# Shaping a nanobody around a proline

A proline sits in a loop on the surface of our target, offering a rigid, water-avoiding ring among backbone groups that can make hydrogen bonds. The target is an FCP1 homology domain-containing protein from Candidatus Amesbacteria, possibly just one domain of it.

Here is the target: MPFIFFDIDYTLIDTDKLRSRLSDAFQQTLNITAQQYKDVISNYTSALASSTDFNPDEFISFLAPKYDFLIADLEKVYWHNPQFYQESLYPEVLRVLKRMKGEYNMGIFSEGFIKYQTAKLKESGILNFFDPKNIYIFRRKLLPENLANLPAGSLVIDDDPVNVKALLNLPQVVPVWINRKNASTHPQARTITSLLALLD

And here is our starting nanobody: EVQLVESGGGQVETGGSLRLSCQASGSSFSSYDMAWFRQRPGKEREFVATIFSADGKKTYGSSVKGRFTISRDNAKSTVYLQMNSLKPEDTAVYYCYARSRWGVSWGQGTQVTVSS

Here is the predicted structure of the unmutated complex.
């Protein structure tokens, strides 16, 4: 069976929708305005070297003393609201994964912290579609040692055209750009606008 | 879809040379990135060399750089691997590989054995 690896954010999970639900929940929990939350999270994230360095538990540790809250109560926003993750799956994801089961060796190739990225898979209900041996979550997935995990001939689905460009230079893989935003196409890689295209 | 058939494998002494060929059949050969991979005994398949269709750029695995040369002849739908200064650790099954934006095709492989 051929290998296929999915990114998580903007590929399987509508990360904008997830962030919007988390933002609403933090506003309610901390009793702050949308603008106040926007300012505090922007201030926190501006110090990060990359968006892939965002760790929810570290952000909670930053917020708790600032708003005189218990860490345990803020942890519930990320870790006790499975519906936020369930609602954030793109509409076709479950259907596509069910149809591909048994036809592909399905895996994950994603950037971020293991706890958060695993929660996106687990709480959305899709974790069990992927062989645990083929779940790769790295802080910097495009490092040579991390790319070496991908079997030769693997399809790699990614939403970031920068990642797609880098993967094109790796003859071992076939990158596919999933463009959730618009009708633009990549000049050198297959472009899809929905995972439904993988069924044909 | 492209079908790939390798030839030119065999036994050779350390320091010797071999030239592998891969004949492609099917349409659009000139649009494929062509590559060679190998599988050494007890190891996973590893990258050897590629020649990109868009610009003809060649890249090599670190263990073969300077000793192996990949080339292609689009008129003959053929890709070649010239292997010089062969070592016992080059003993492997060598696979031809074609990549398009839609997927990959593998050849059946050809055995290369380098005797000491």

Every structure and every verdict on binding comes from computation, with nothing measured. We number each chain sequentially, without an antibody scheme, so residues up to 116 are the binder's and all higher numbers are the target's.

Our proline is Pro171. The binder meets it with framework residue Phe47, Thr50 of the CDR2 loop, and Tyr97 and Arg99 of CDR3. Each design alters the best design so far, initially this one.

## Tyrosine 97 to serine, glycine 103 to threonine

We begin with Tyr97, which rests on Pro171 and hydrogen-bonds to the backbone of Pro171 and Gln172. Gly103, also in CDR3, grazes Val174. The resulting binder is predicted to be far looser than the start, with no dependable placement on the target. Serine probably cannot reach where tyrosine does, though threonine may also strain the loop.

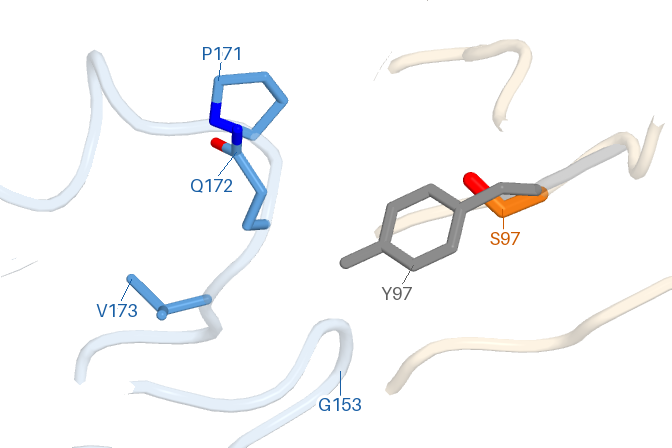
Tyrosine 97 to serine, overlaid on the earlier pose near Pro171 and Gln172, with the old side chain gray, the new orange and target residues blue. Dashes in these pictures mark polar contacts in a single prediction; the text counts only contacts that most of the models share.

## Threonine 50 to isoleucine, phenylalanine 52 to tryptophan

In CDR2, Thr50 lies against Pro171 and Phe52 against Asn169. This pair is predicted to enhance affinity, and we carry both forward. Ile50 stays on the proline, and Trp52 spans Asn169 and Pro171. Tyr97 loses its bond to Gln172, while Arg99 lets go of Leu170 and Pro171. More nonpolar cover on the ring plausibly outweighs those losses, but we cannot divide the credit.

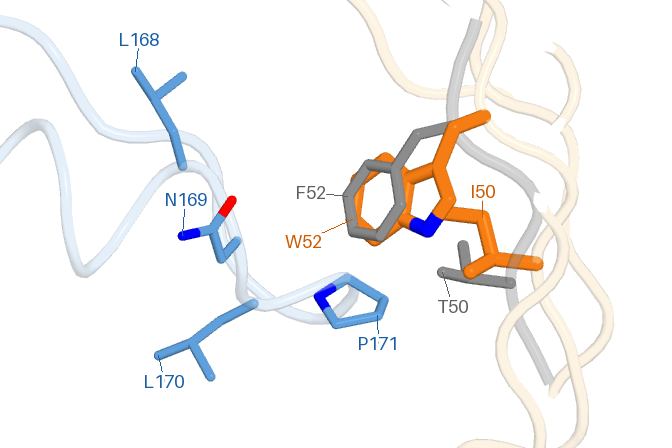
Threonine 50 to isoleucine and phenylalanine 52 to tryptophan, beside Asn169 and Pro171.

## Serine 100 to alanine, glycine 103 to arginine

Both CDR3 residues brush Val174, and Gly103 also skims Leu155. Introducing these mutations is expected to lower binding sharply, and no convincing complex emerges. A long, charged arginine may fit poorly beside two hydrophobic residues, or the loop may miss the serine hydroxyl.

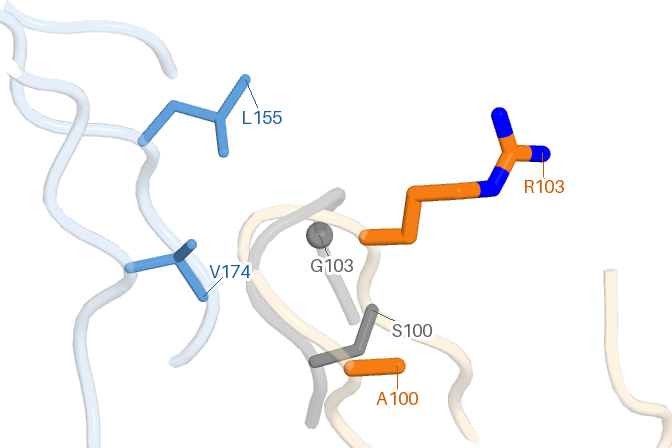
Serine 100 to alanine and glycine 103 to arginine, overlaid on the earlier pose near Leu155 and Val174.

## Tryptophan 52 to tyrosine, arginine 101 to lysine

Trp52 covers Asn169 and Pro171. Arg101, in CDR3, lies along Ala189 and Arg190 and bonds to the Pro187 backbone. Predicted binding comes out much weaker than for the best design so far. Tyr52 makes only glancing contacts, and Lys101 keeps the packing without the bond. Either loss could matter, and Arg99 regaining its bond to Leu170 does not rescue the design.

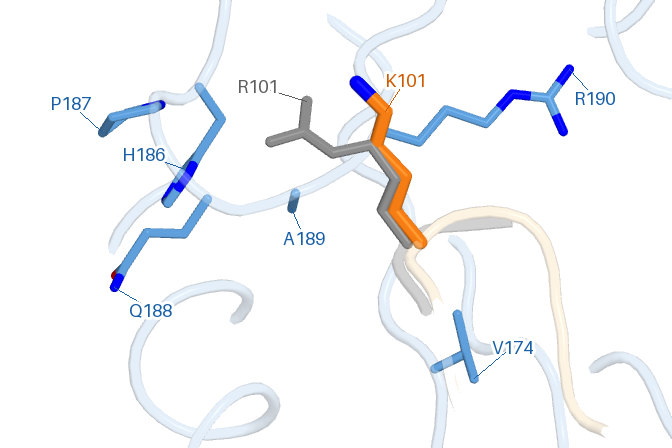
Arginine 101 to lysine, near Pro187, Ala189 and Arg190.

## Tyrosine 97 to leucine, arginine 101 to asparagine

Here Tyr97 packs against Pro171 and bonds to its backbone, while Arg101 reaches Pro187, Ala189 and Arg190. In the model this variant associates far less readily, and its position is uncertain. Leucine has no hydroxyl and asparagine is short, so two footholds may go at once.

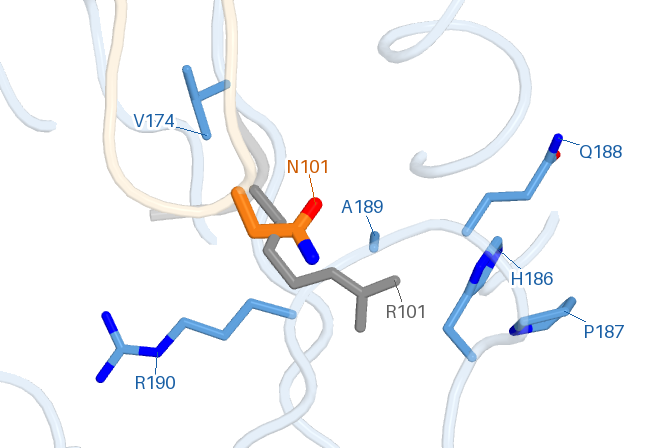
Arginine 101 to asparagine, near Pro187, Ala189 and Arg190.

## Lysine 58 to leucine, arginine 101 to lysine

Lys58, in CDR2, has no lasting contact with the target, and Arg101 still holds Pro187, Ala189 and Arg190. The complex is predicted to be tighter, so this becomes the best design so far. Leu58 stays clear of the target, and Lys101 packs against Ala189 and Arg190 without the Pro187 bond. The contacts do not explain the gain. Since lysine is acceptable here, tyrosine 52 becomes the likelier cause of the earlier drop.

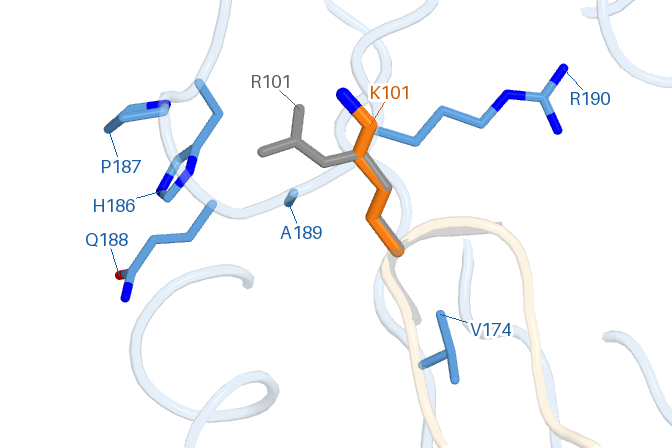
Arginine 101 to lysine, with target residues His186 through Arg190.

## Isoleucine 50 to leucine, tryptophan 102 to alanine

Ile50 sits on Pro171, and Trp102 of CDR3 lies against Arg190. The resulting binder is predicted to be much looser, with no reliable pose. Alanine removes a broad aromatic face well suited to an arginine, and leucine's different branching may also matter.

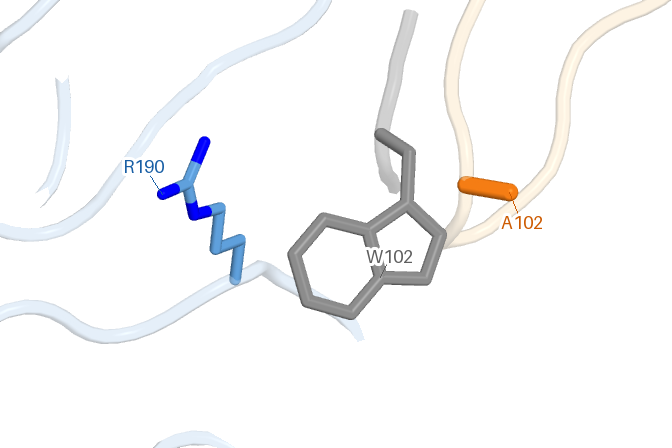
Tryptophan 102 to alanine, overlaid on the earlier pose beside Arg190.

## Isoleucine 50 to threonine, alanine 54 to serine

We change Ile50, on the proline, along with Ala54, a CDR2 residue with no regular target contact. The computed effect is a large reduction in affinity. Thr50 still touches Pro171 and Ser54 remains free. Arg99 recovers Leu170 and Pro171, but the binder's Phe37 slips off the proline. A polar threonine probably makes a poorer cover, though serine may contribute.

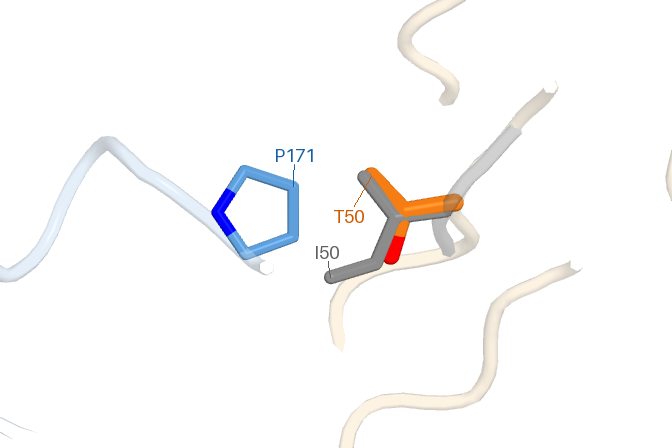
Isoleucine 50 to threonine, beside Pro171.

## Tyrosine 97 to leucine, lysine 101 to leucine

Tyr97 grips Pro171, and Lys101 runs along Ala189 and Arg190. Two leucines here are expected to lower binding greatly. Leu97 makes no consistent contact, and Leu101 keeps only Ala189. Hydrophobic character alone seems not to replace the reach of these side chains.

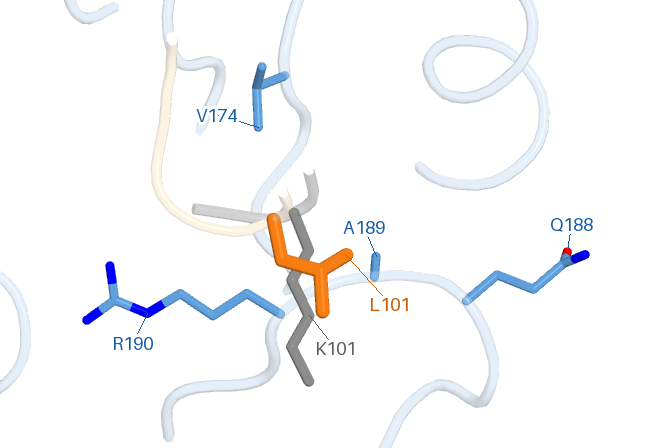
Lysine 101 to leucine, near Ala189 and Arg190.

## Tryptophan 52 to phenylalanine, serine 100 to methionine

Trp52 bridges Asn169 and Pro171, while Ser100 just meets Val174. Modelled binding comes out far weaker, without a trustworthy pose. The smaller ring may cover too little, but our starting design docks with Phe52, so methionine's bulk is also suspect.

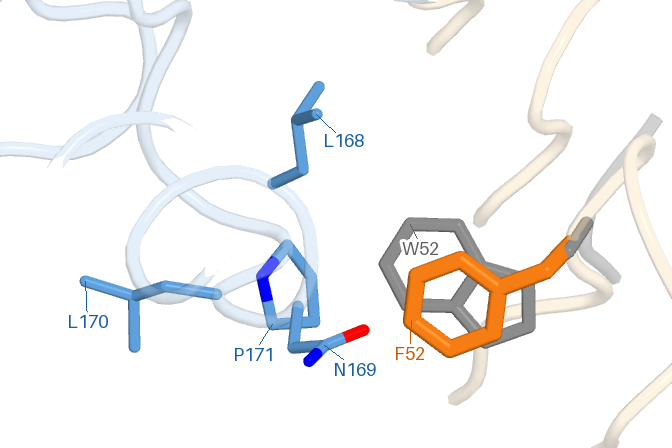
Tryptophan 52 to phenylalanine, beside Asn169 and Pro171.

## Tyrosine 97 to phenylalanine, arginine 99 to tyrosine

Tyr97 bonds to the Pro171 backbone. Arg99 bonds to the backbone of Leu168 and Val173 and leans on Val174. This variant is predicted to associate much less readily, and no clear pose results. Phenylalanine lacks the hydroxyl, and tyrosine cannot match arginine's several hydrogen-bond donors, so the backbone anchoring probably suffers twice.

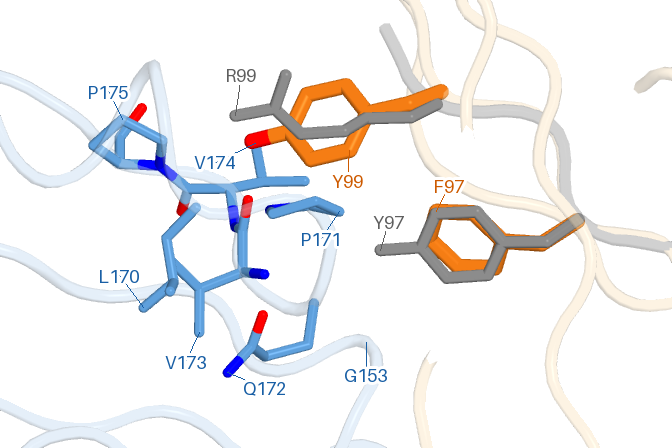
Tyrosine 97 to phenylalanine and arginine 99 to tyrosine, overlaid on the earlier pose near Pro171, Val173 and Val174.

## Lysine 101 to leucine, tryptophan 102 to tyrosine

Both old residues touch Arg190, and Lys101 also touches Ala189. The complex is likely looser, though the predicted loss is more moderate. Leu101 again keeps only Ala189, while Tyr102 stays on Arg190, so an aromatic ring may preserve part of that interaction. This also suggests that Leu97 accounts for much of the two-leucine drop.

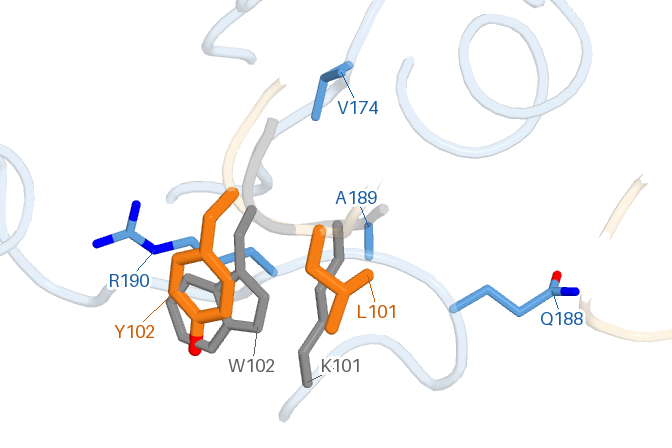
Lysine 101 to leucine and tryptophan 102 to tyrosine, near Ala189 and Arg190.

## Tyrosine 97 to proline, serine 100 to leucine

Tyr97 holds Pro171, and Ser100 lightly touches Val174. The resulting binder is predicted to be far looser and finds no settled position. Proline removes the ring and hydroxyl and may distort the backbone, while leucine could crowd the loop.

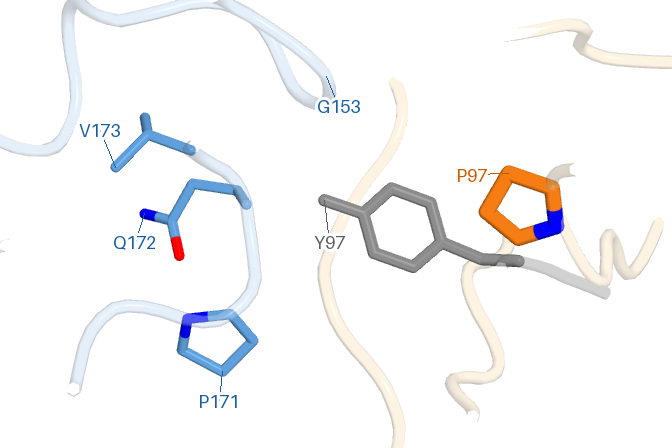
Tyrosine 97 to proline, overlaid on the earlier pose near Pro171 and Gln172.

## Isoleucine 50 to threonine, tryptophan 102 to isoleucine

Ile50 covers Pro171, and Trp102 covers Arg190. Together these mutations cut predicted affinity steeply. Thr50 keeps its contact, but Phe37 again leaves the proline. Ile102 merely grazes Val174, and Lys101 shifts from Arg190 to Gln188. Although Arg99 regains Leu170, both packing patches appear to suffer.

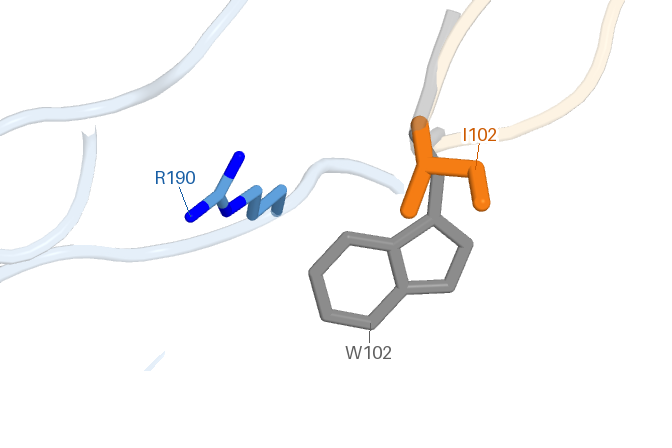
Tryptophan 102 to isoleucine, beside Arg190.

## Alanine 54 to threonine, valine 104 to leucine

Ala54 stands clear of the target, and Val104 of CDR3 rests on Gly153. Introducing this pair is expected to lower binding a great deal. Yet Thr54 brushes Gln188, Leu104 touches Gly153 and Val174, the binder's Trp106 reaches Gly153, and Arg99 bonds to Leu170. These added contacts leave the loss unexplained.

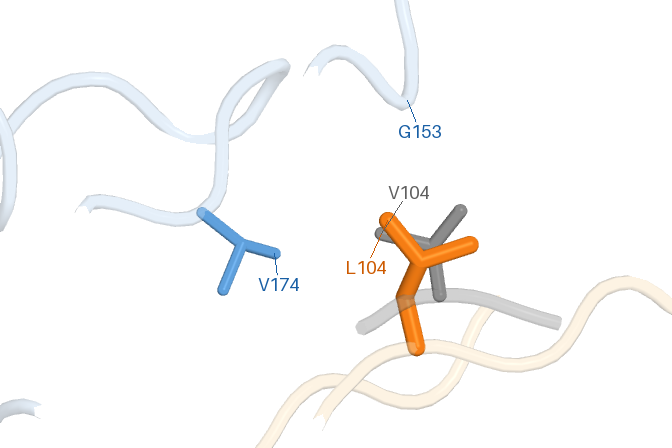
Valine 104 to leucine, near Gly153 and Val174.

## Tryptophan 52 to tyrosine, valine 104 to glycine

Trp52 lies across Asn169 and Pro171, and Val104 against Gly153. Computed binding comes out much weaker, with the pose in doubt. Tyrosine may again cover the proline poorly, while glycine removes a packing side chain and may loosen CDR3.

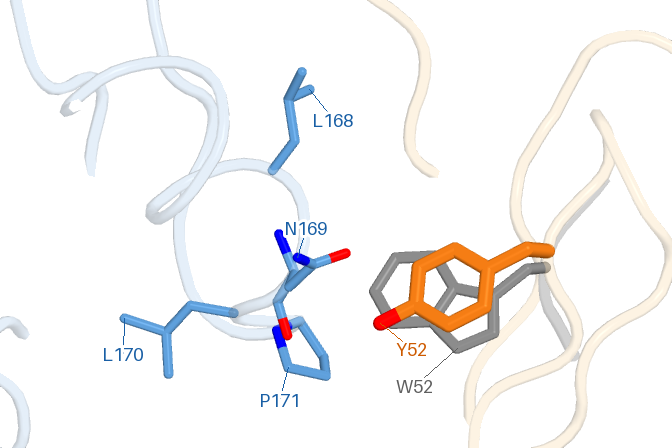
Tryptophan 52 to tyrosine, beside Asn169 and Pro171.

## What this target wants

The best design overall carries threonine 50 to isoleucine, phenylalanine 52 to tryptophan, lysine 58 to leucine and arginine 101 to lysine. It is predicted to bind far better than the start, with a confidently modelled interface.

Its sequence is: EVQLVESGGGQVETGGSLRLSCQASGSSFSSYDMAWFRQRPGKEREFVAIIWSADGKLTYGSSVKGRFTISRDNAKSTVYLQMNSLKPEDTAVYYCYARSKWGVSWGQGTQVTVSS

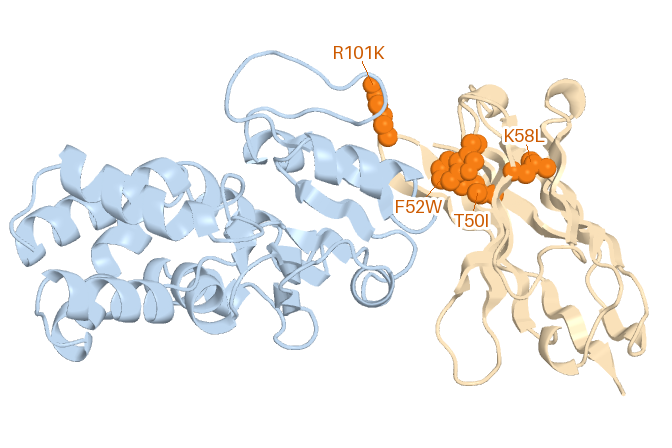
The final complex, with the target pale blue, the binder pale orange and the changed side chains as orange spheres.

The predictions favor surrounding the target's Pro171 with nonpolar and aromatic side chains: Phe37, Phe47, Ile50, Trp52 and Tyr97. They favor keeping Tyr97 and Arg99 as hydrogen-bond donors to the target backbone. Near Ala189 and Arg190, they prefer a long lysine or arginine at 101 and a broad aromatic at 102. Val104 and Trp106 complete the edge at Gly153 and Ala152, while Leu58 comes along with no evident role.

Because mutations come in pairs, our warnings about single positions are inferences. The predictions discourage replacing Tyr97, shrinking 52 or 102, returning to threonine at 50, and adding bulk at 100 or 103. They also caution against chasing extra bonds, since the one from Arg99 to Leu170 returns only in designs predicted to bind worse. Above all, they favor a well-covered proline with backbone anchors beside it.